User: Which surface of bacterial acylphosphatase does this minibinder cover?
Target: MPIARFHIEGRVQGVGFRAATRAAAMRIGLVGYAMNRADGSVEVLACGSEAALAELHDWLTIGPALAQVDRVCVSEAPDAVVSNANFEIHRGRDS
Starting binder: SEEELRRYLERAEREHPDLFRGFARALVRDGVAWVIFALEDRREAFPEELARNPEADEAIGELLRIARA

Backbone model:
């Protein structure tokens, strides 16, 4: 299954972004995580079909009502490890 | 009640606009559960800012109590 890493910039921390992303990912059928980064961005790692990842990408450009998404960067992450069976919210650690 | 929560959010925004701008609108558009997630996320994301502004952190605590009641 493809794995993608999303880097979301804007007013995206402190607005419920990770919880909203989890709800969207579960609805779409993706596993992975959302994590706050120290630079104020949100990192999302998601594993699923290409169609599911594209749907999540589209949603991430909008976000929840409180968010102001300025930029979403996506890259393939073939070496990433997705060890969970669901979509999790991670506390902001950069590793 | 949701009306009580909305009034408190509007008051919090007047007193601490940088921290609470948009929350009352988010309550209307997204519902109370998403406001709770955002308040909790705010505490996690900005702990040092809230430590410097204890009145704003107290407002978050009261908002969460009202929302969960």

Advisor: It covers the target's Q13 to G16 loop, the following helix around R18 to A20, and a neighbouring loop bearing A65 and L66, mostly using its own second and third helices. All structures and binding effects here are computed, not observed.

User: What does R42->A do? The binder's R42, in helix 3, hydrogen-bonds to the target's G14 backbone and lies near target R11.

Advisor: The modelled interaction gets stronger, making this variant the reference. Alanine loses the hydrogen bond but still rests against G14, and binder D41 gains a bond to target N36. Removing a positive charge near R11 may help.

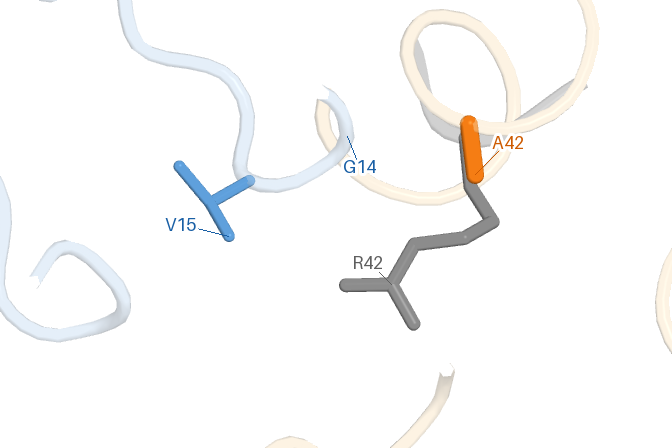
R42->A beside target G14 and V15, with the old side chain gray, the new one orange and target residues blue. Here and below, any dashes link polar atoms that lie close in one sampled model; the text goes by what most predictions agree on, which may be fewer bonds.

User: And W34->Q/A42->R? In helix 3, W34 lies against target A19, A20 and A23, and A42 against G14.

Advisor: The calculation favors it, so it becomes the reference. Q34 hydrogen-bonds to the target's G16 backbone, R42 regains its bond, and binder R29 reaches the target's G63 backbone. Only Q34 now differs from the start, suggesting that a polar amide suits this spot better than a bulky ring.

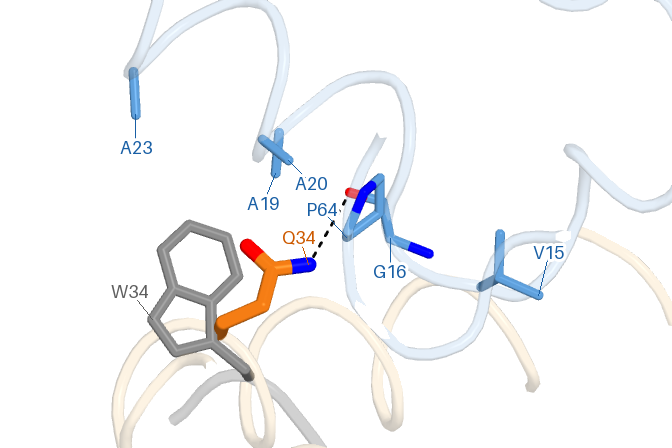
W34->Q with target V15, G16, A19, A20, A23 and P64.

User: What about R29->V/A38->N/A45->W? R29 in helix 2 bonds to target G63 and touches A65; in helix 3, A38 meets target V15 and A45 grazes G14.

Advisor: It underperforms badly in silico. V29 cannot hydrogen-bond to G63, N38 touches target L66, and W45 covers target Q13 and G14. Binder A26 and R42 lose their contacts, so the larger residues may displace the helices.

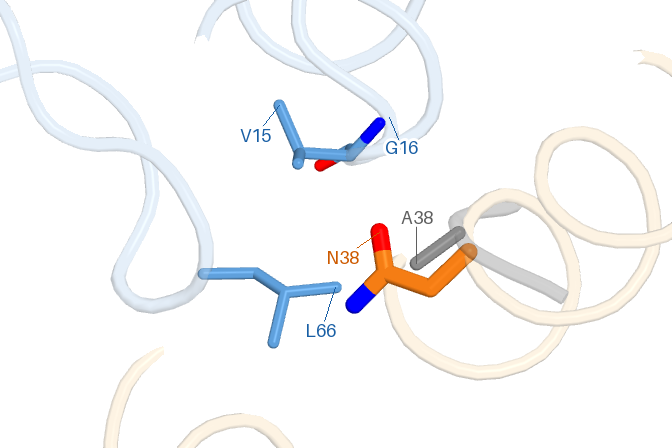
A38->N with target V15, G16 and L66.

User: Y8->A/E15->R/N53->D changes helix 1 and a loop, at positions with no lasting target contact. What happens?

Advisor: It outperforms the reference in silico and replaces it. The new residues make no lasting contact either, so the interface does not explain the gain.

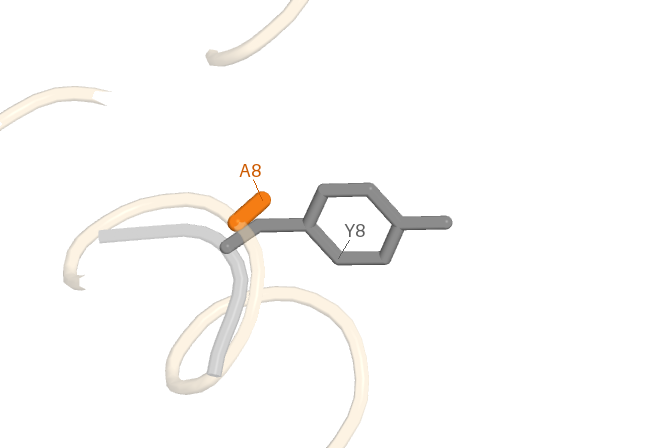
Y8->A, with no target residue close enough to draw.

User: What of Q34->E? That glutamine bonds to the target's G16 backbone and touches A20.

Advisor: The modelled interaction gets much weaker. E34 keeps the A20 contact but loses the bond. Glutamate is similar in shape but cannot donate a hydrogen bond, and its charge may be costly to bury.

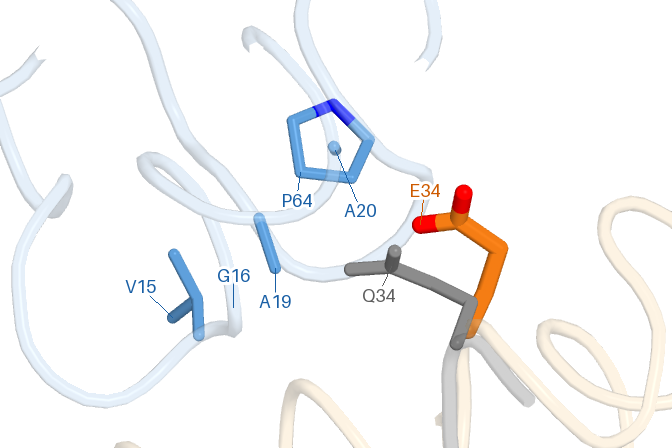
Q34->E with target V15, G16, A19, A20 and P64.

User: And V28->E/A45->S/I60->F? Only A45 steadily touches the target, at Q13.

Advisor: This variant is favored by the calculation and is carried forward. S45 just brushes target G14, E28 and F60 have no steady partners there, and binder E44 loses its salt bridge to target R18. These contacts leave the improvement unexplained.

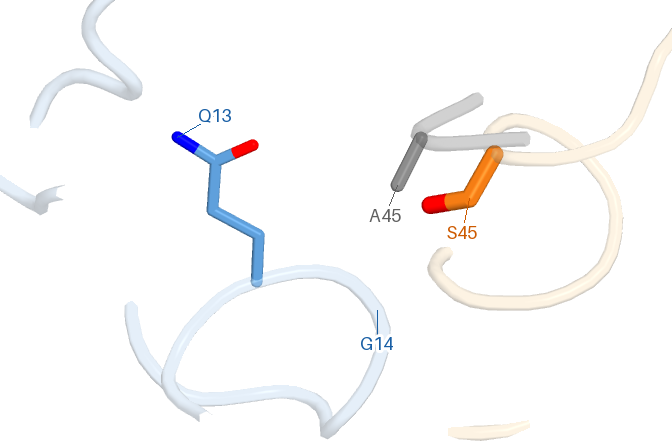
A45->S with target Q13 and G14.

User: How does G22->I/R29->F/Q34->N fare? G22, in a loop, skims target L66, while R29 and Q34 bond to the target's backbone at G63 and G16.

Advisor: It is strongly disfavored by the calculation, and no reliable pose emerges. Phenylalanine cannot replace arginine's bond and asparagine may be too short, but the effects cannot be separated.

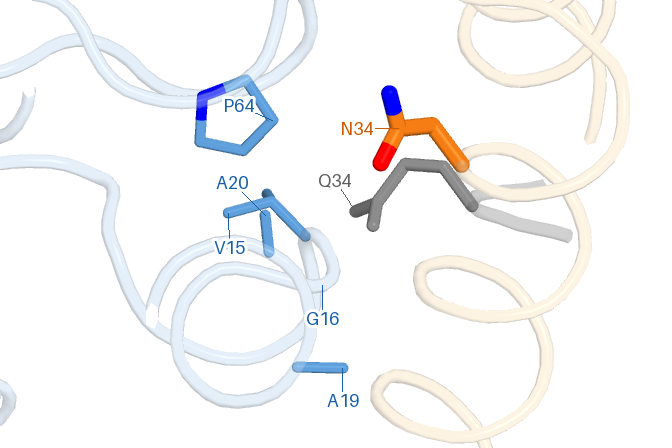
Q34->N with target V15, G16, A19, A20 and P64.

User: What about A26->G/F37->I? A26 in helix 2 sits against target L66, and F37 in helix 3 against target A19.

Advisor: The modelled interaction weakens sharply. I37 still meets A19, but G26 only grazes target A65, and binder D41 loses its bond to target G14. Glycine may cost both nonpolar contact and helix stability, though isoleucine could share the blame.

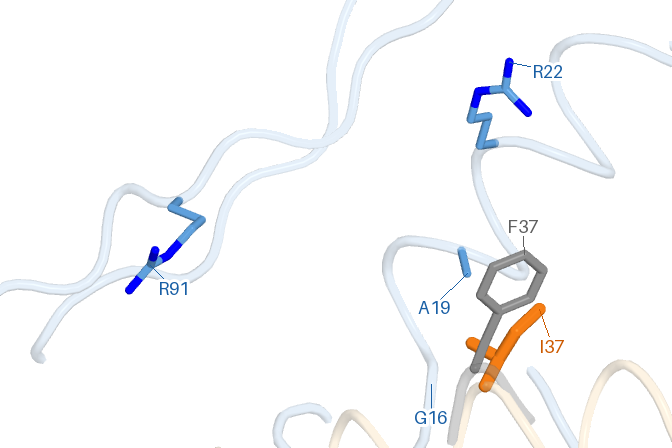
F37->I with target G16, A19, R22 and R91.

User: And F37->Y, at that same contact with target A19?

Advisor: The predicted interaction is about unchanged, and the reference keeps F37. Tyrosine also rests on A19, so the ring probably does the same job with or without a hydroxyl.

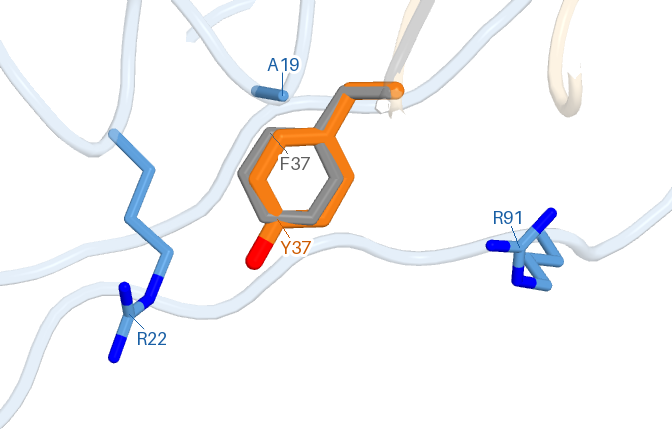
F37->Y with target A19, R22 and R91.

User: What does G22->T/F23->A/D30->S do? G22 skims target L66; in helix 2, F23 presses against L66 and D30 bonds to the target's A65 backbone.

Advisor: It falls far below the reference in silico, with no dependable placement on the target. Shortening F23 and D30 together plausibly removes much of the hold on that loop.

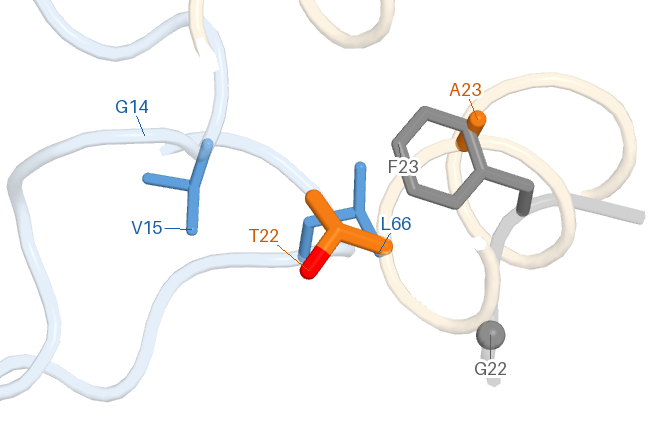
G22->T/F23->A laid onto the reference's pose, with target G14, V15 and L66.

User: And A26->V, where alanine meets target L66?

Advisor: The calculation disfavors it heavily. V26 touches both target A65 and L66, while target A20 trades binder Q34 for F37. The branched side chain may nudge the binder out of position, and valine also suits helices less well.

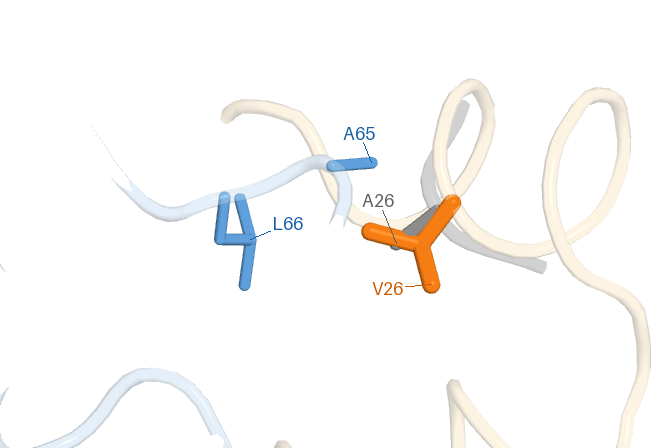
A26->V with target A65 and L66.

User: What of G22->H/F37->D/R42->N? These residues respectively graze target L66, cover A19 and bond to G14.

Advisor: The modelled interaction becomes much weaker. H22 lightly touches target R11 and L66, N42 keeps the G14 bond, and D37 stays against A19. A carboxylate on that nonpolar spot is a plausible cause, though it is not isolated.

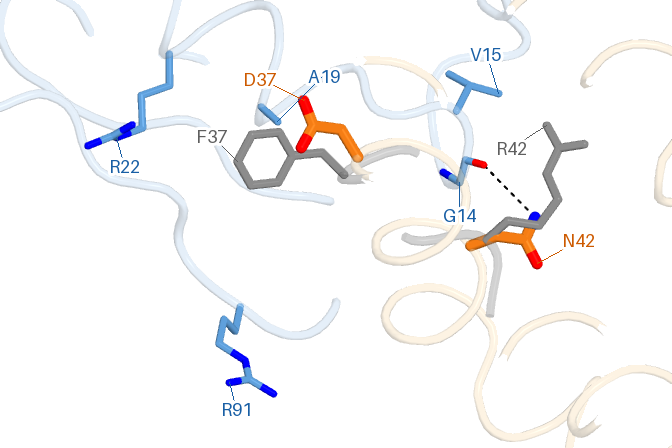
R42->N/F37->D with target G14, V15, A19, R22 and R91.

User: And D41->E/E44->N, in helix 3? D41 bonds to the target's backbone at G14, V15 and G16 and forms a salt bridge with R18, which E44 only brushes.

Advisor: It underperforms by a wide margin in silico. E41 keeps the salt bridge, but its bonds shift to target V15, G16 and F17, and N44 has no steady contact. The loop's backbone NH groups may fit the shorter aspartate better, although losing E44's charge could also matter.

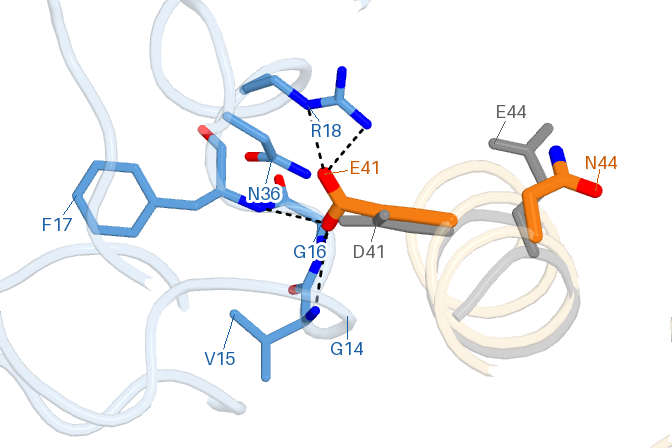
D41->E/E44->N with target G14, V15, G16, F17, R18 and N36.

User: How about A38->K/R42->E? A38 lightly touches target G14, V15, G16 and L66, and R42 bonds to G14.

Advisor: It is strongly disfavored, and the calculation finds no trustworthy pose. Lysine may not fit between the target's loops, and glutamate cannot donate arginine's hydrogen bond.

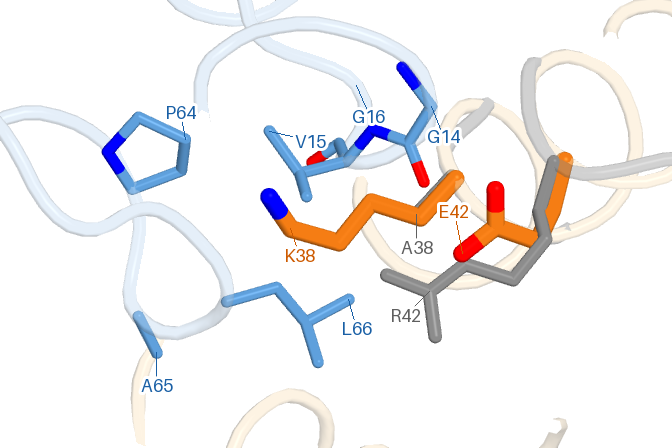
R42->E/A38->K laid onto the reference's pose, with target G14, V15, G16, P64, A65 and L66.

User: And A26->E/F37->W/A38->E? A26 contacts target L66, F37 contacts A19, and A38 lies between the target's loops.

Advisor: The modelled interaction gets far weaker, with the binding pose uncertain. Each mutation adds bulk, and the glutamates bring charge to nonpolar surroundings, so crowding and lost hydration could both contribute.

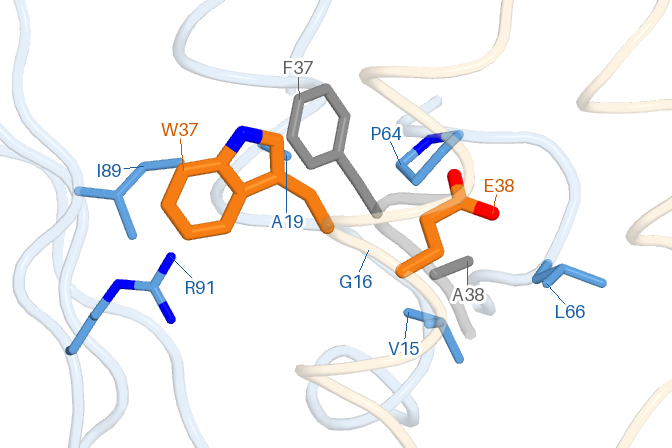
F37->W/A38->E with target V15, G16, A19, P64, L66, I89 and R91.

User: What about Q34->E/R42->L, where the old residues bond to target G16 and G14?

Advisor: In silico it does much worse. Both bonds disappear, and binder E44's renewed salt bridge with target R18 does not compensate. Q34->E alone already causes a large predicted loss, so leucine's share is unclear.

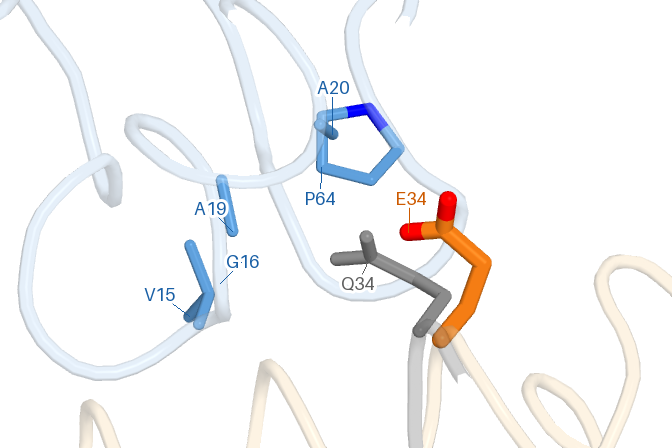
Q34->E with target V15, G16, A19, A20 and P64.

User: And E40->W/R42->T/S45->T, along helix 3? E40 has no steady partner, R42 bonds to target G14, and S45 grazes it.

Advisor: The calculation strongly disfavors it. T42 keeps the bond, T45 lies against target Q13 and G14, and W40 makes no lasting contact. The contacts offer no explanation, though the threonines might destabilize the helix.

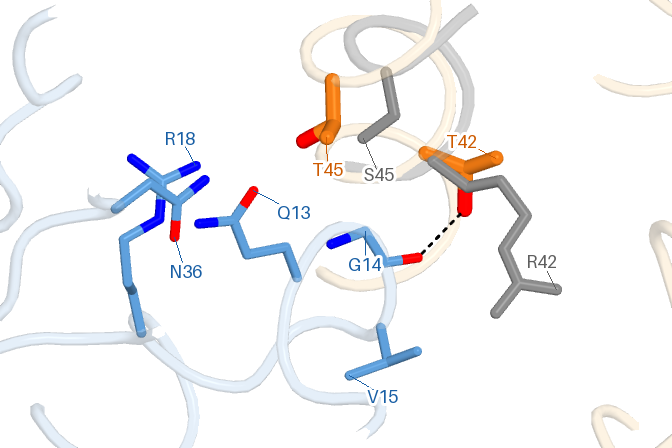
R42->T/S45->T with target Q13, G14, V15, R18 and N36.

User: Which design comes out best, and what does this target want?

Advisor: The best carries Y8->A/E15->R/V28->E/W34->Q/A45->S/N53->D/I60->F. It far outperforms the start in silico, with a confidently predicted interface.
Final binder: SEEELRRALERAERRHPDLFRGFARALERDGVAQVIFALEDRRESFPEELARDPEADEAFGELLRIARA

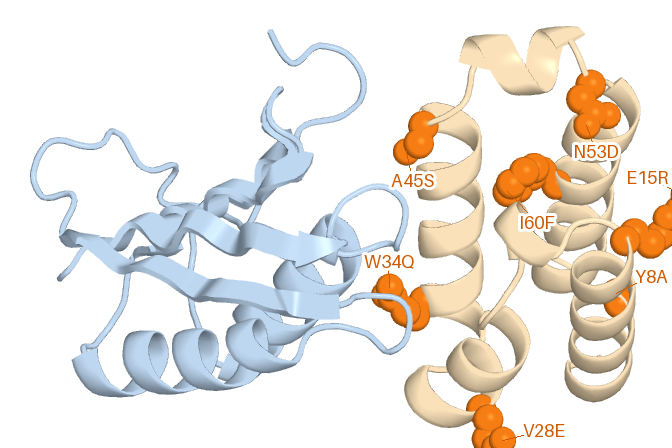
The final complex, target pale blue and binder pale orange, with side chains that differ from the start as orange spheres.

The predictions favor polar side chains matched to the target's exposed backbone. Binder D41 fits the G14 to G16 loop and pairs with target R18, while Q34 bonds to target G16. Binder R29 and D30 hold target G63 and A65. R42 bonds to target G14, though alanine is favored there in the starting design.

Around these, the predictions favor closely fitting nonpolar contacts: binder F23 and a small A26 against target L66, and phenylalanine or tyrosine at binder position 37 over target A19. The clearest things to avoid are glutamate at binder position 34 and valine at 26. Enlarging binder A38 or lengthening D41 also looks unfavorable, though that evidence comes only from combined mutations.